Client: The target is phenylalanyl-tRNA synthetase subunit alpha from Flavobacteriaceae: MRKDIDIPKVKDVHVAAVKVFNEEFEAYEWNVYLINNTNEAIEMVLIVSKGFDKKRETSLMRHKIEILPAKNFAKVEYLQEEVLKLNNEFKVTYFAGTKMMEKIFLFKPHTIKESVALKIPVIPEKGILAK

The starting minibinder is: QKKFSLEDENGEKFTVSADEIFQQMRRRGISEEAQNAVRRRLDDDDDDDDEDLLWFLGIFLFGI

The predicted pose of the binder on its target:
């Protein structure tokens, strides 16, 4: 109605799942990346992730990135097969210049699968963008 | 000096000074631009709703 709340919207920063070969285990695994598709570095990045469904949730995982340059990406964590059936939520908080930004990125159950992987920004691989 | 009430990742409350906050930012190599942005927000007496910043600082700078 009349309440003007100026909330910064996150744009051109993404969370994606990419299927990557792990040489140690000689197997493919799903890795989650943070993608900075902006023209500026982002700093003081805090990522808090959890998996959950109606009955349970996993322990929280926390990841810190001091700086992620423009047009670059960083690995956040890998997702084990058993968590792909859960909601997997990544809350990302960071500074873009003088602005503090935050967005919750979500992978819904069973949406992380190779058959629907598409082109994603910055990373030269196909993947699944969190919503 | 002014003290800020922060929480760690376990919800445990603690207090820090501005100097302690900026010392931690310098130790982590955070840019002067970002430090100044934080300083302006912490010094803004008209902004009582910096709960998001304080939550963030507690976890990022002092959490595991």
């Amino acid at each position: 109605m009349r309440k003007d709340i100026d909330i910064p919207k996150v744009k051109d920063v993404h969370v994606a799942a990419v299927k990557v070969f792990n040489e140690e285990f000689e197997a493919y695994e799903w890795n989650v990346y943070l993608i900075n598709n902006t023209n500026e570095a982002i700093e003081m990045v805090l990522i808090v992730s959890k998996g959950f469904d109606k009955k349970r949730e996993t322990s929280l995982m926390r990841h810190k990135i001091e700086i992620l340059p423009a047009k670059n990406f960083a690995k956040v964590e890998y997702l084990q097969e058993e968590v792909l059936k859960l909601n997997n939520e990544f809350k990302v908080t960071y500074f873009a210049g003088t602005k503090m930004m935050e967005k919750i990125f979500l992978f819904k159950p069973h949406t992380i699968k190779e058959s629907v992987a598409l082109k994603i920004p910055v990373i030269p691989e196909k993947g699944i963008l969190a919503k | 000096q002014k003290k800020f009430s922060l929480e760690d990742e376990n919800g445990e409350k603690f207090t820090v000074s501005a100097d302690e906050i900026f010392q931690q930012m310098r130790r982590r190599g955070i840019s002067e631009e970002a430090q100044n942005a934080v300083r302006r927000r912490l010094d803004d007496d008209d902004d009582d709703d910096d709960e998001d910043l304080l939550w963030f600082l507690g976890i990022f700078l002092f959490g595991i």

Consultant: All structures and binding outcomes here are computed predictions, with no measurements behind them.

Client: Does E9F, in a binder loop, enhance binding to the target?

Consultant: No, predicted binding is essentially unaltered. Glu9 lies against the target's Arg62, while Phe9 also reaches Val48, Leu60 and Met61, and binder Ile64 gains a backbone hydrogen bond to Arg62. The extra contact brings no clear benefit, so Glu9 stays.

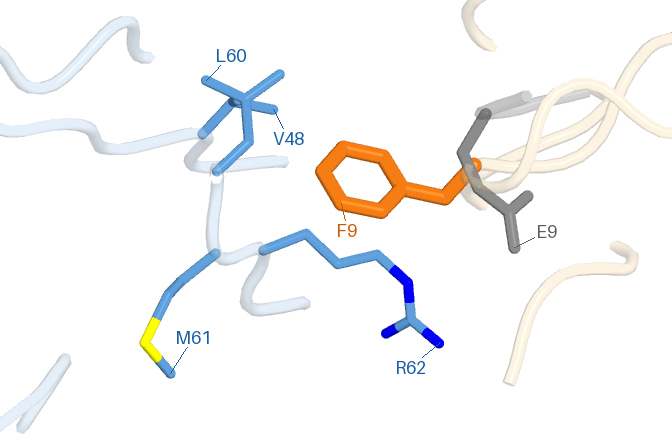
E9F, with the old side chain gray, the new one orange, and target Val48, Leu60, Met61 and Arg62 blue. Only one of the repeated predictions is pictured each time, with dashes for its possible hydrogen bonds; a bond that most other predictions lack is treated as absent in the text.

Client: Would E9Y, together with L53R in helix 3, disrupt binding?

Consultant: Yes, modelled binding is severely disrupted. Glu9 and Leu53 originally meet target Arg62 and Met100, respectively, but this design cannot be placed reliably on the target. A charge beside nonpolar Met100 may be unwelcome, though either substitution could be responsible.

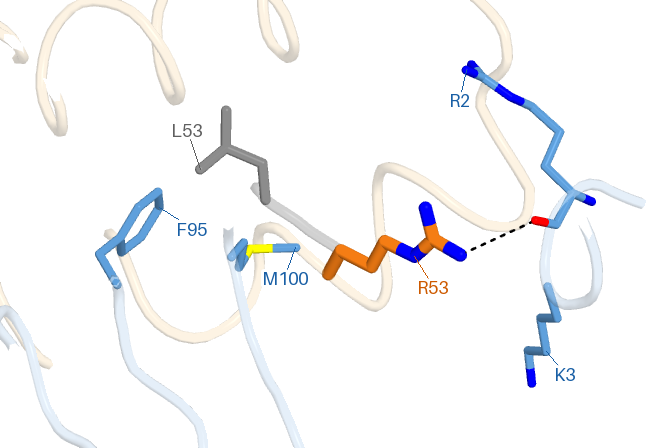
L53R, shown with target Phe95 and Met100.

Client: What is the expected affinity change for A34M, in helix 2?

Consultant: A decrease. Ala34 only grazes target Glu43, whereas methionine presses against Glu43, Met44 and Phe95. Binder Ser31 loses its backbone hydrogen bond to Glu43, and Trp55 leaves target Leu46, suggesting that the added bulk displaces other contacts.

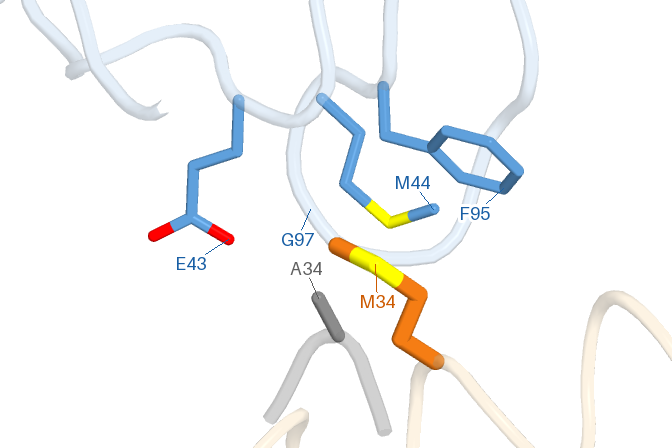
A34M, with target Glu43, Met44 and Phe95.

Client: Does L53I enhance binding?

Consultant: No, computed binding is about the same. Isoleucine rests on target Met100 as leucine does, so these similarly sized hydrophobic side chains appear interchangeable. Leu53 stays.

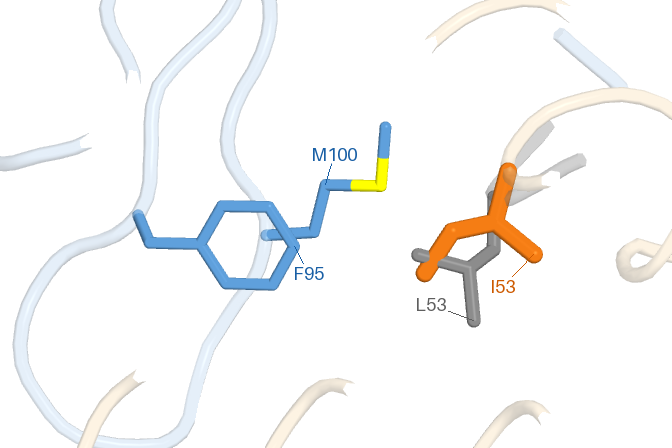
L53I, with target Phe95 and Met100.

Client: Would I59E in helix 3, with G63E in the following loop, disrupt binding?

Consultant: Yes, binding is predicted to weaken. Glu59 keeps isoleucine's contact with target Leu46 and backbone hydrogen bond to Lys64, adding a salt bridge to Arg62. However, binder positions 60 and 63 both lose their backbone hydrogen bonds to Lys64, which may outweigh the new charge pair.

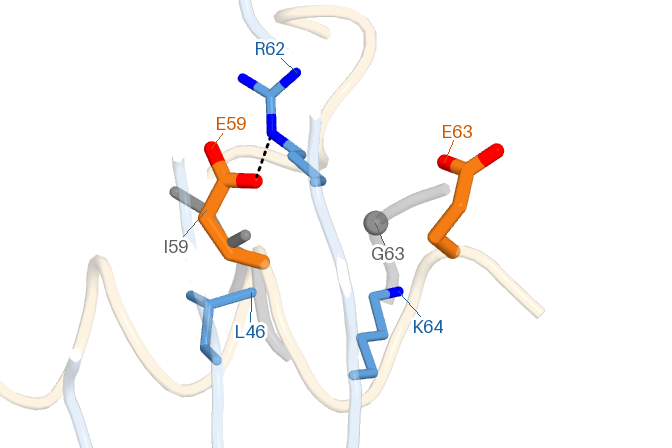
I59E and G63E, with target Leu46, Arg62 and Lys64.

Client: What affinity change is expected for R28L, in helix 1?

Consultant: None to speak of. Arg28 forms a salt bridge with target Glu66 but sits near the target's positive Lys64. Leucine removes both attraction and repulsion, which may cancel, while binder Ile64 settles against Lys64. Arg28 stays.

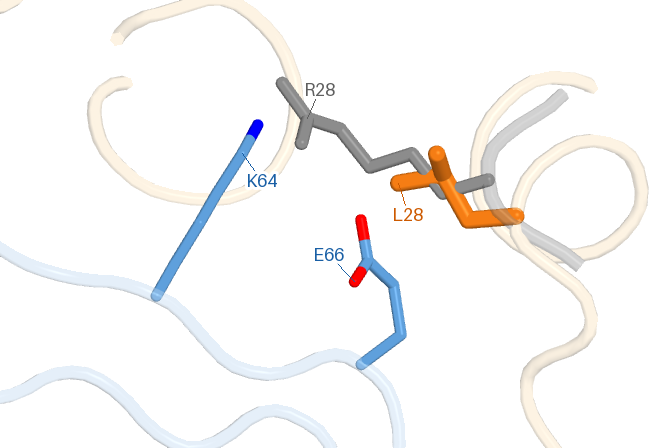
R28L, with target Lys64 and Glu66.

Client: Does E9Y alone enhance binding?

Consultant: No, it reduces predicted binding. Tyrosine lies against target Arg62, as glutamate does. It may give up a favorable charge without gaining the wider contact that phenylalanine finds.

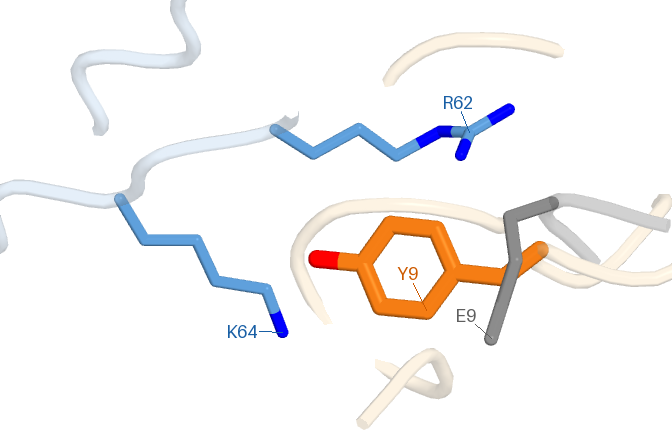
E9Y, with target Arg62 and Lys64.

Client: Would E33R, in helix 2, disrupt binding?

Consultant: No, it enhances modelled binding. Arg33 keeps glutamate's contact with target Gly97 and adds a salt bridge to Glu40, so a positive charge plausibly suits this acidic target loop better. This becomes the best design so far, and E33R carries forward.

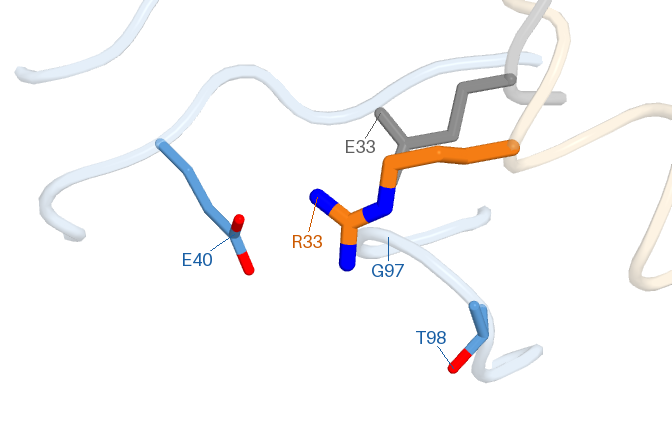
E33R, with target Glu40, Gly97 and Thr98.

Client: What is the expected affinity change for F56Y with I59Q, both in helix 3?

Consultant: An increase. Tyr56 preserves the ring's contacts with target Met44, Leu46, Thr93, Phe95 and Met100, and adds a hydrogen bond to Met44's backbone. Gln59 stays on Leu46, trading a backbone hydrogen bond to target Lys64 for a hydrogen bond to Arg62. Binder Ala34 also gains contact with Phe95, and binder Phe60 with target Ile65 and Glu66.

Adding polar bonds while preserving packing probably helps, though neither substitution can be credited alone. Both join the best design so far.

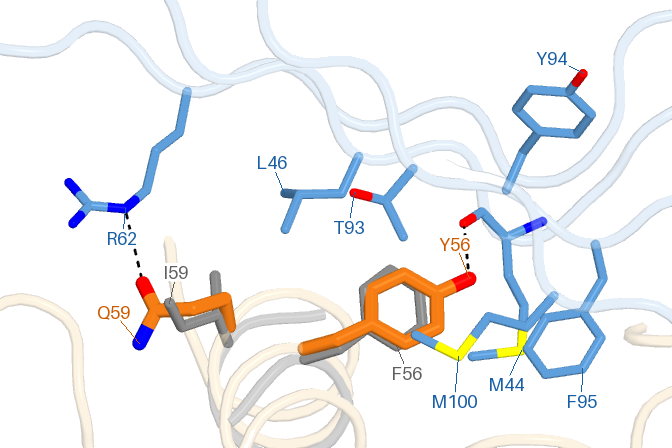
F56Y and I59Q, with target Met44, Leu46, Arg62 and Phe95.

Client: Does A34M enhance binding when paired with I64D at the binder's tail?

Consultant: No, predicted binding falls sharply. Met34 adds target Met44 to alanine's contacts with Glu43 and Phe95, while Asp64, like isoleucine, only brushes target Lys64. Binder Arg33 leaves target Gly97 and pairs with Glu43, and binder Ser31 loses its hydrogen bonding to Glu43. Crowding at position 34 again seems likely, though Asp64 may contribute.

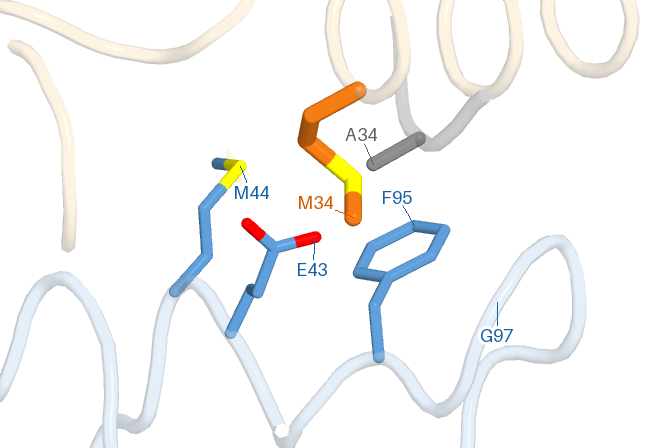
A34M, with target Glu43, Met44, Phe95 and Gly97.

Client: Would G63S, in the last loop, disrupt binding?

Consultant: No, it enhances computed binding. Serine keeps glycine's backbone hydrogen bond to target Lys64, while binder Met25 and Leu53 ease away from target Met44 and Met100. These contacts don't explain the gain, though serine may make the loop less flexible. G63S joins the best design so far.

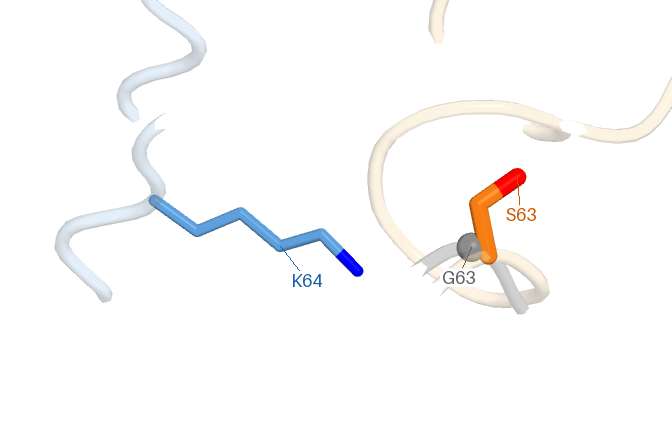
G63S, with target Lys64.

Client: How is affinity expected to change with D52H, in helix 3?

Consultant: Hardly at all. Asp52 skims target Met100, whereas histidine rests against it and hydrogen bonds to target Glu102. Those contacts seem to add little, so Asp52 stays.

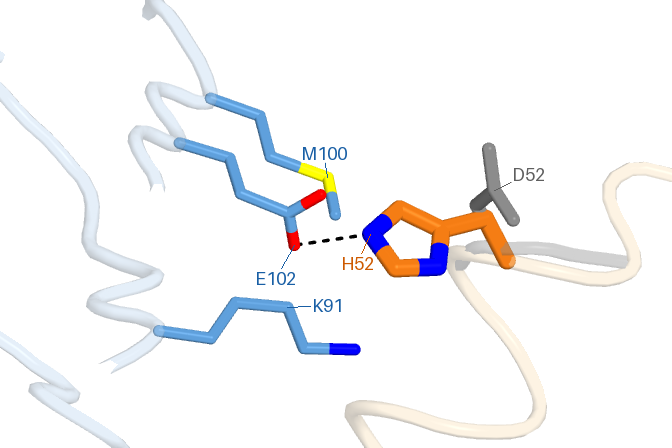
D52H, with target Met100 and Glu102.

Client: Does E9K, with R41E in helix 2, enhance binding?

Consultant: No, it greatly reduces predicted binding. Lys9 only grazes target Arg62, as Glu9 now does, and Glu41 loses arginine's faint contact with target Met100, although binder Met25 returns to target Met44. Such small shifts hardly explain the drop; repulsion between Lys9 and Arg62 is one possibility.

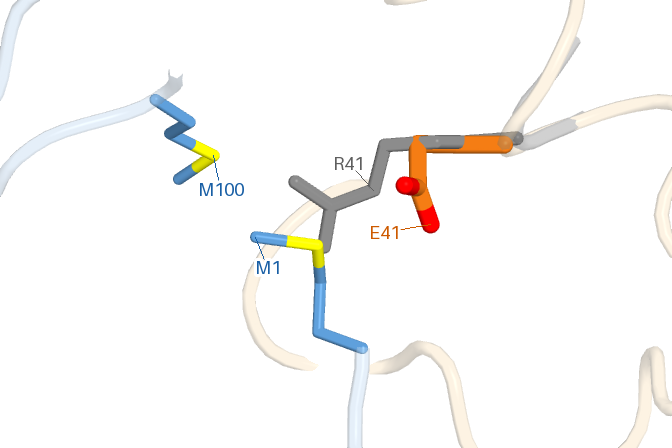
R41E, with target Met1 and Met100.

Client: Would M25L, in helix 1, disrupt binding?

Consultant: Yes, modelled binding weakens. Leucine sits against target Met44, which Met25 scarcely reaches, and binder Ile30, Arg33 and Val38 gain contact with target Glu66, Thr98 and Met44, respectively. But binder Phe60 leaves target Ile65, so the gains may come at the expense of helix 3's fit.

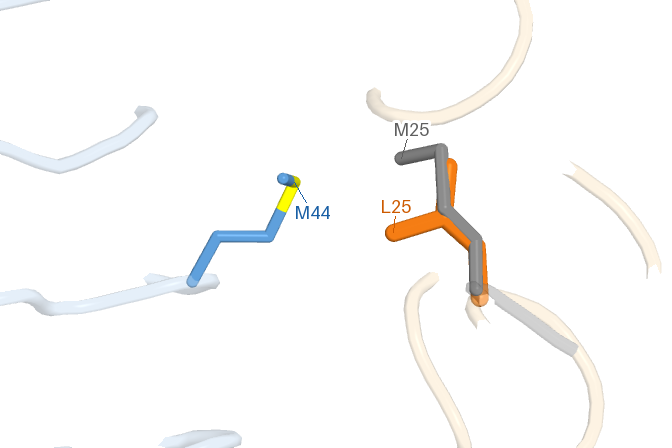
M25L, with target Met44.

Client: What is the expected affinity change for E9K with R33S?

Consultant: A large decrease. Lys9 lies closer to the target's positive Arg62 than glutamate does, and Ser33 only brushes target Gly97 and Thr98, where arginine rests on Gly97. Repulsion and lost packing could both contribute.

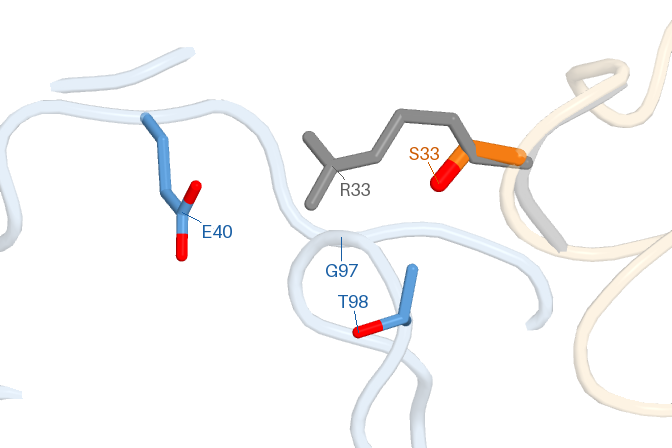
R33S, with target Glu40, Gly97 and Thr98.

Client: Does A34E enhance binding?

Consultant: No, predicted binding is far weaker. Glutamate retains alanine's contact with target Phe95 but pushes a negative charge against target Glu43. That probably adds repulsion at a site where methionine already appears too large.

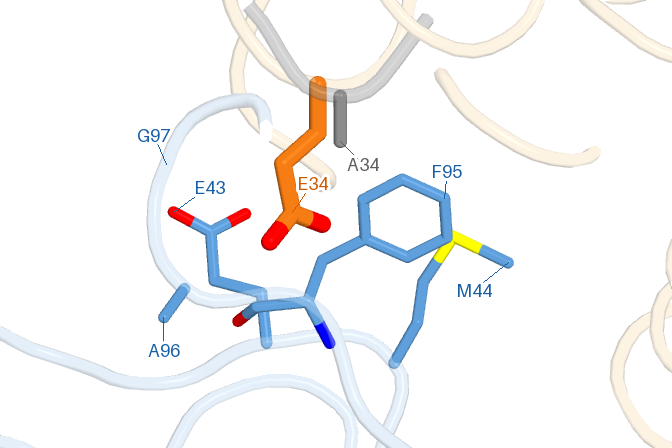
A34E, with target Glu43 and Phe95.

Client: Would D52Y disrupt binding?

Consultant: No, computed binding looks undisturbed. Where aspartate just reaches target Met100, tyrosine spreads over Lys91, Thr93, Met100 and Glu102 and hydrogen bonds to Thr93. Binder Arg41 and Leu53 also return to Met100. As with histidine, more contact brings no clear gain, so Asp52 stays.

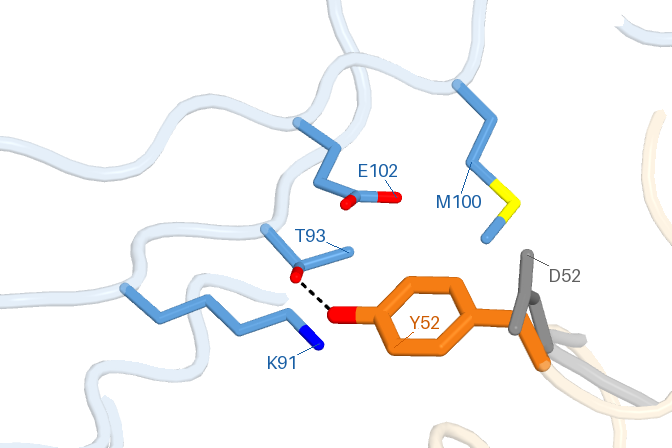
D52Y, with target Lys91, Thr93, Met100 and Glu102.

Client: Which design is best overall?

Consultant: The one carrying E33R, F56Y, I59Q and G63S, which has a confidently modelled interface and is predicted to bind far better than the start: QKKFSLEDENGEKFTVSADEIFQQMRRRGISERAQNAVRRRLDDDDDDDDEDLLWYLGQFLFSI

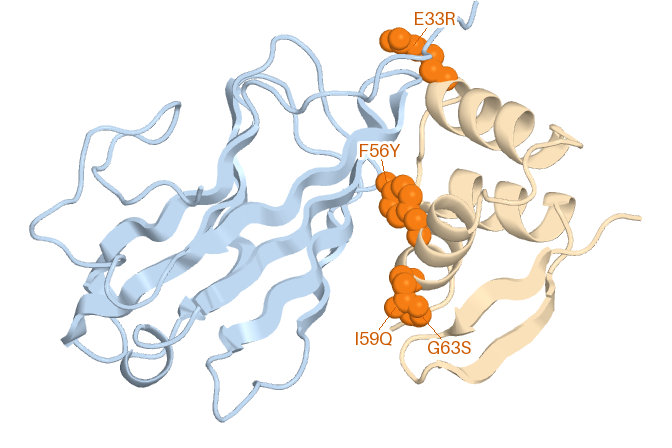
The final complex, with the target pale blue, the binder pale orange and the side chains that differ from the start as orange spheres.

Client: What does this target want from a binder?

Consultant: The predictions favor an aromatic center on helix 3, supported by hydrogen bonds. Binder Tyr56 covers the largely hydrophobic patch of target Met44, Leu46, Thr93, Phe95 and Met100 and bonds to Met44's backbone. Binder Trp55 and Phe60 extend that cover toward target Lys91 and Ile65. Neutral, polar Gln59, tried only alongside Tyr56, reaches target Arg62, and a small serine suits position 63. Binder positions 59, 60 and 63 all make backbone hydrogen bonds to target Lys64.

Around that center, the predictions favor binder Ser31 bonded to target Glu43, a small alanine at 34 against target Phe95, and arginine at 33 by target Gly97, although its salt bridge to Glu40 does not persist in the final design.

They disfavor bulk or negative charge at binder position 34, leucine at 25 and tyrosine at 9. Designs with lysine at 9, arginine at 53 or glutamates at 59 and 63 also fare poorly, though those appear only in paired substitutions. Extra contact at 9 or 52 earns no predicted gain, so preserving the central packing and hydrogen bonds seems to matter more than enlarging the interface.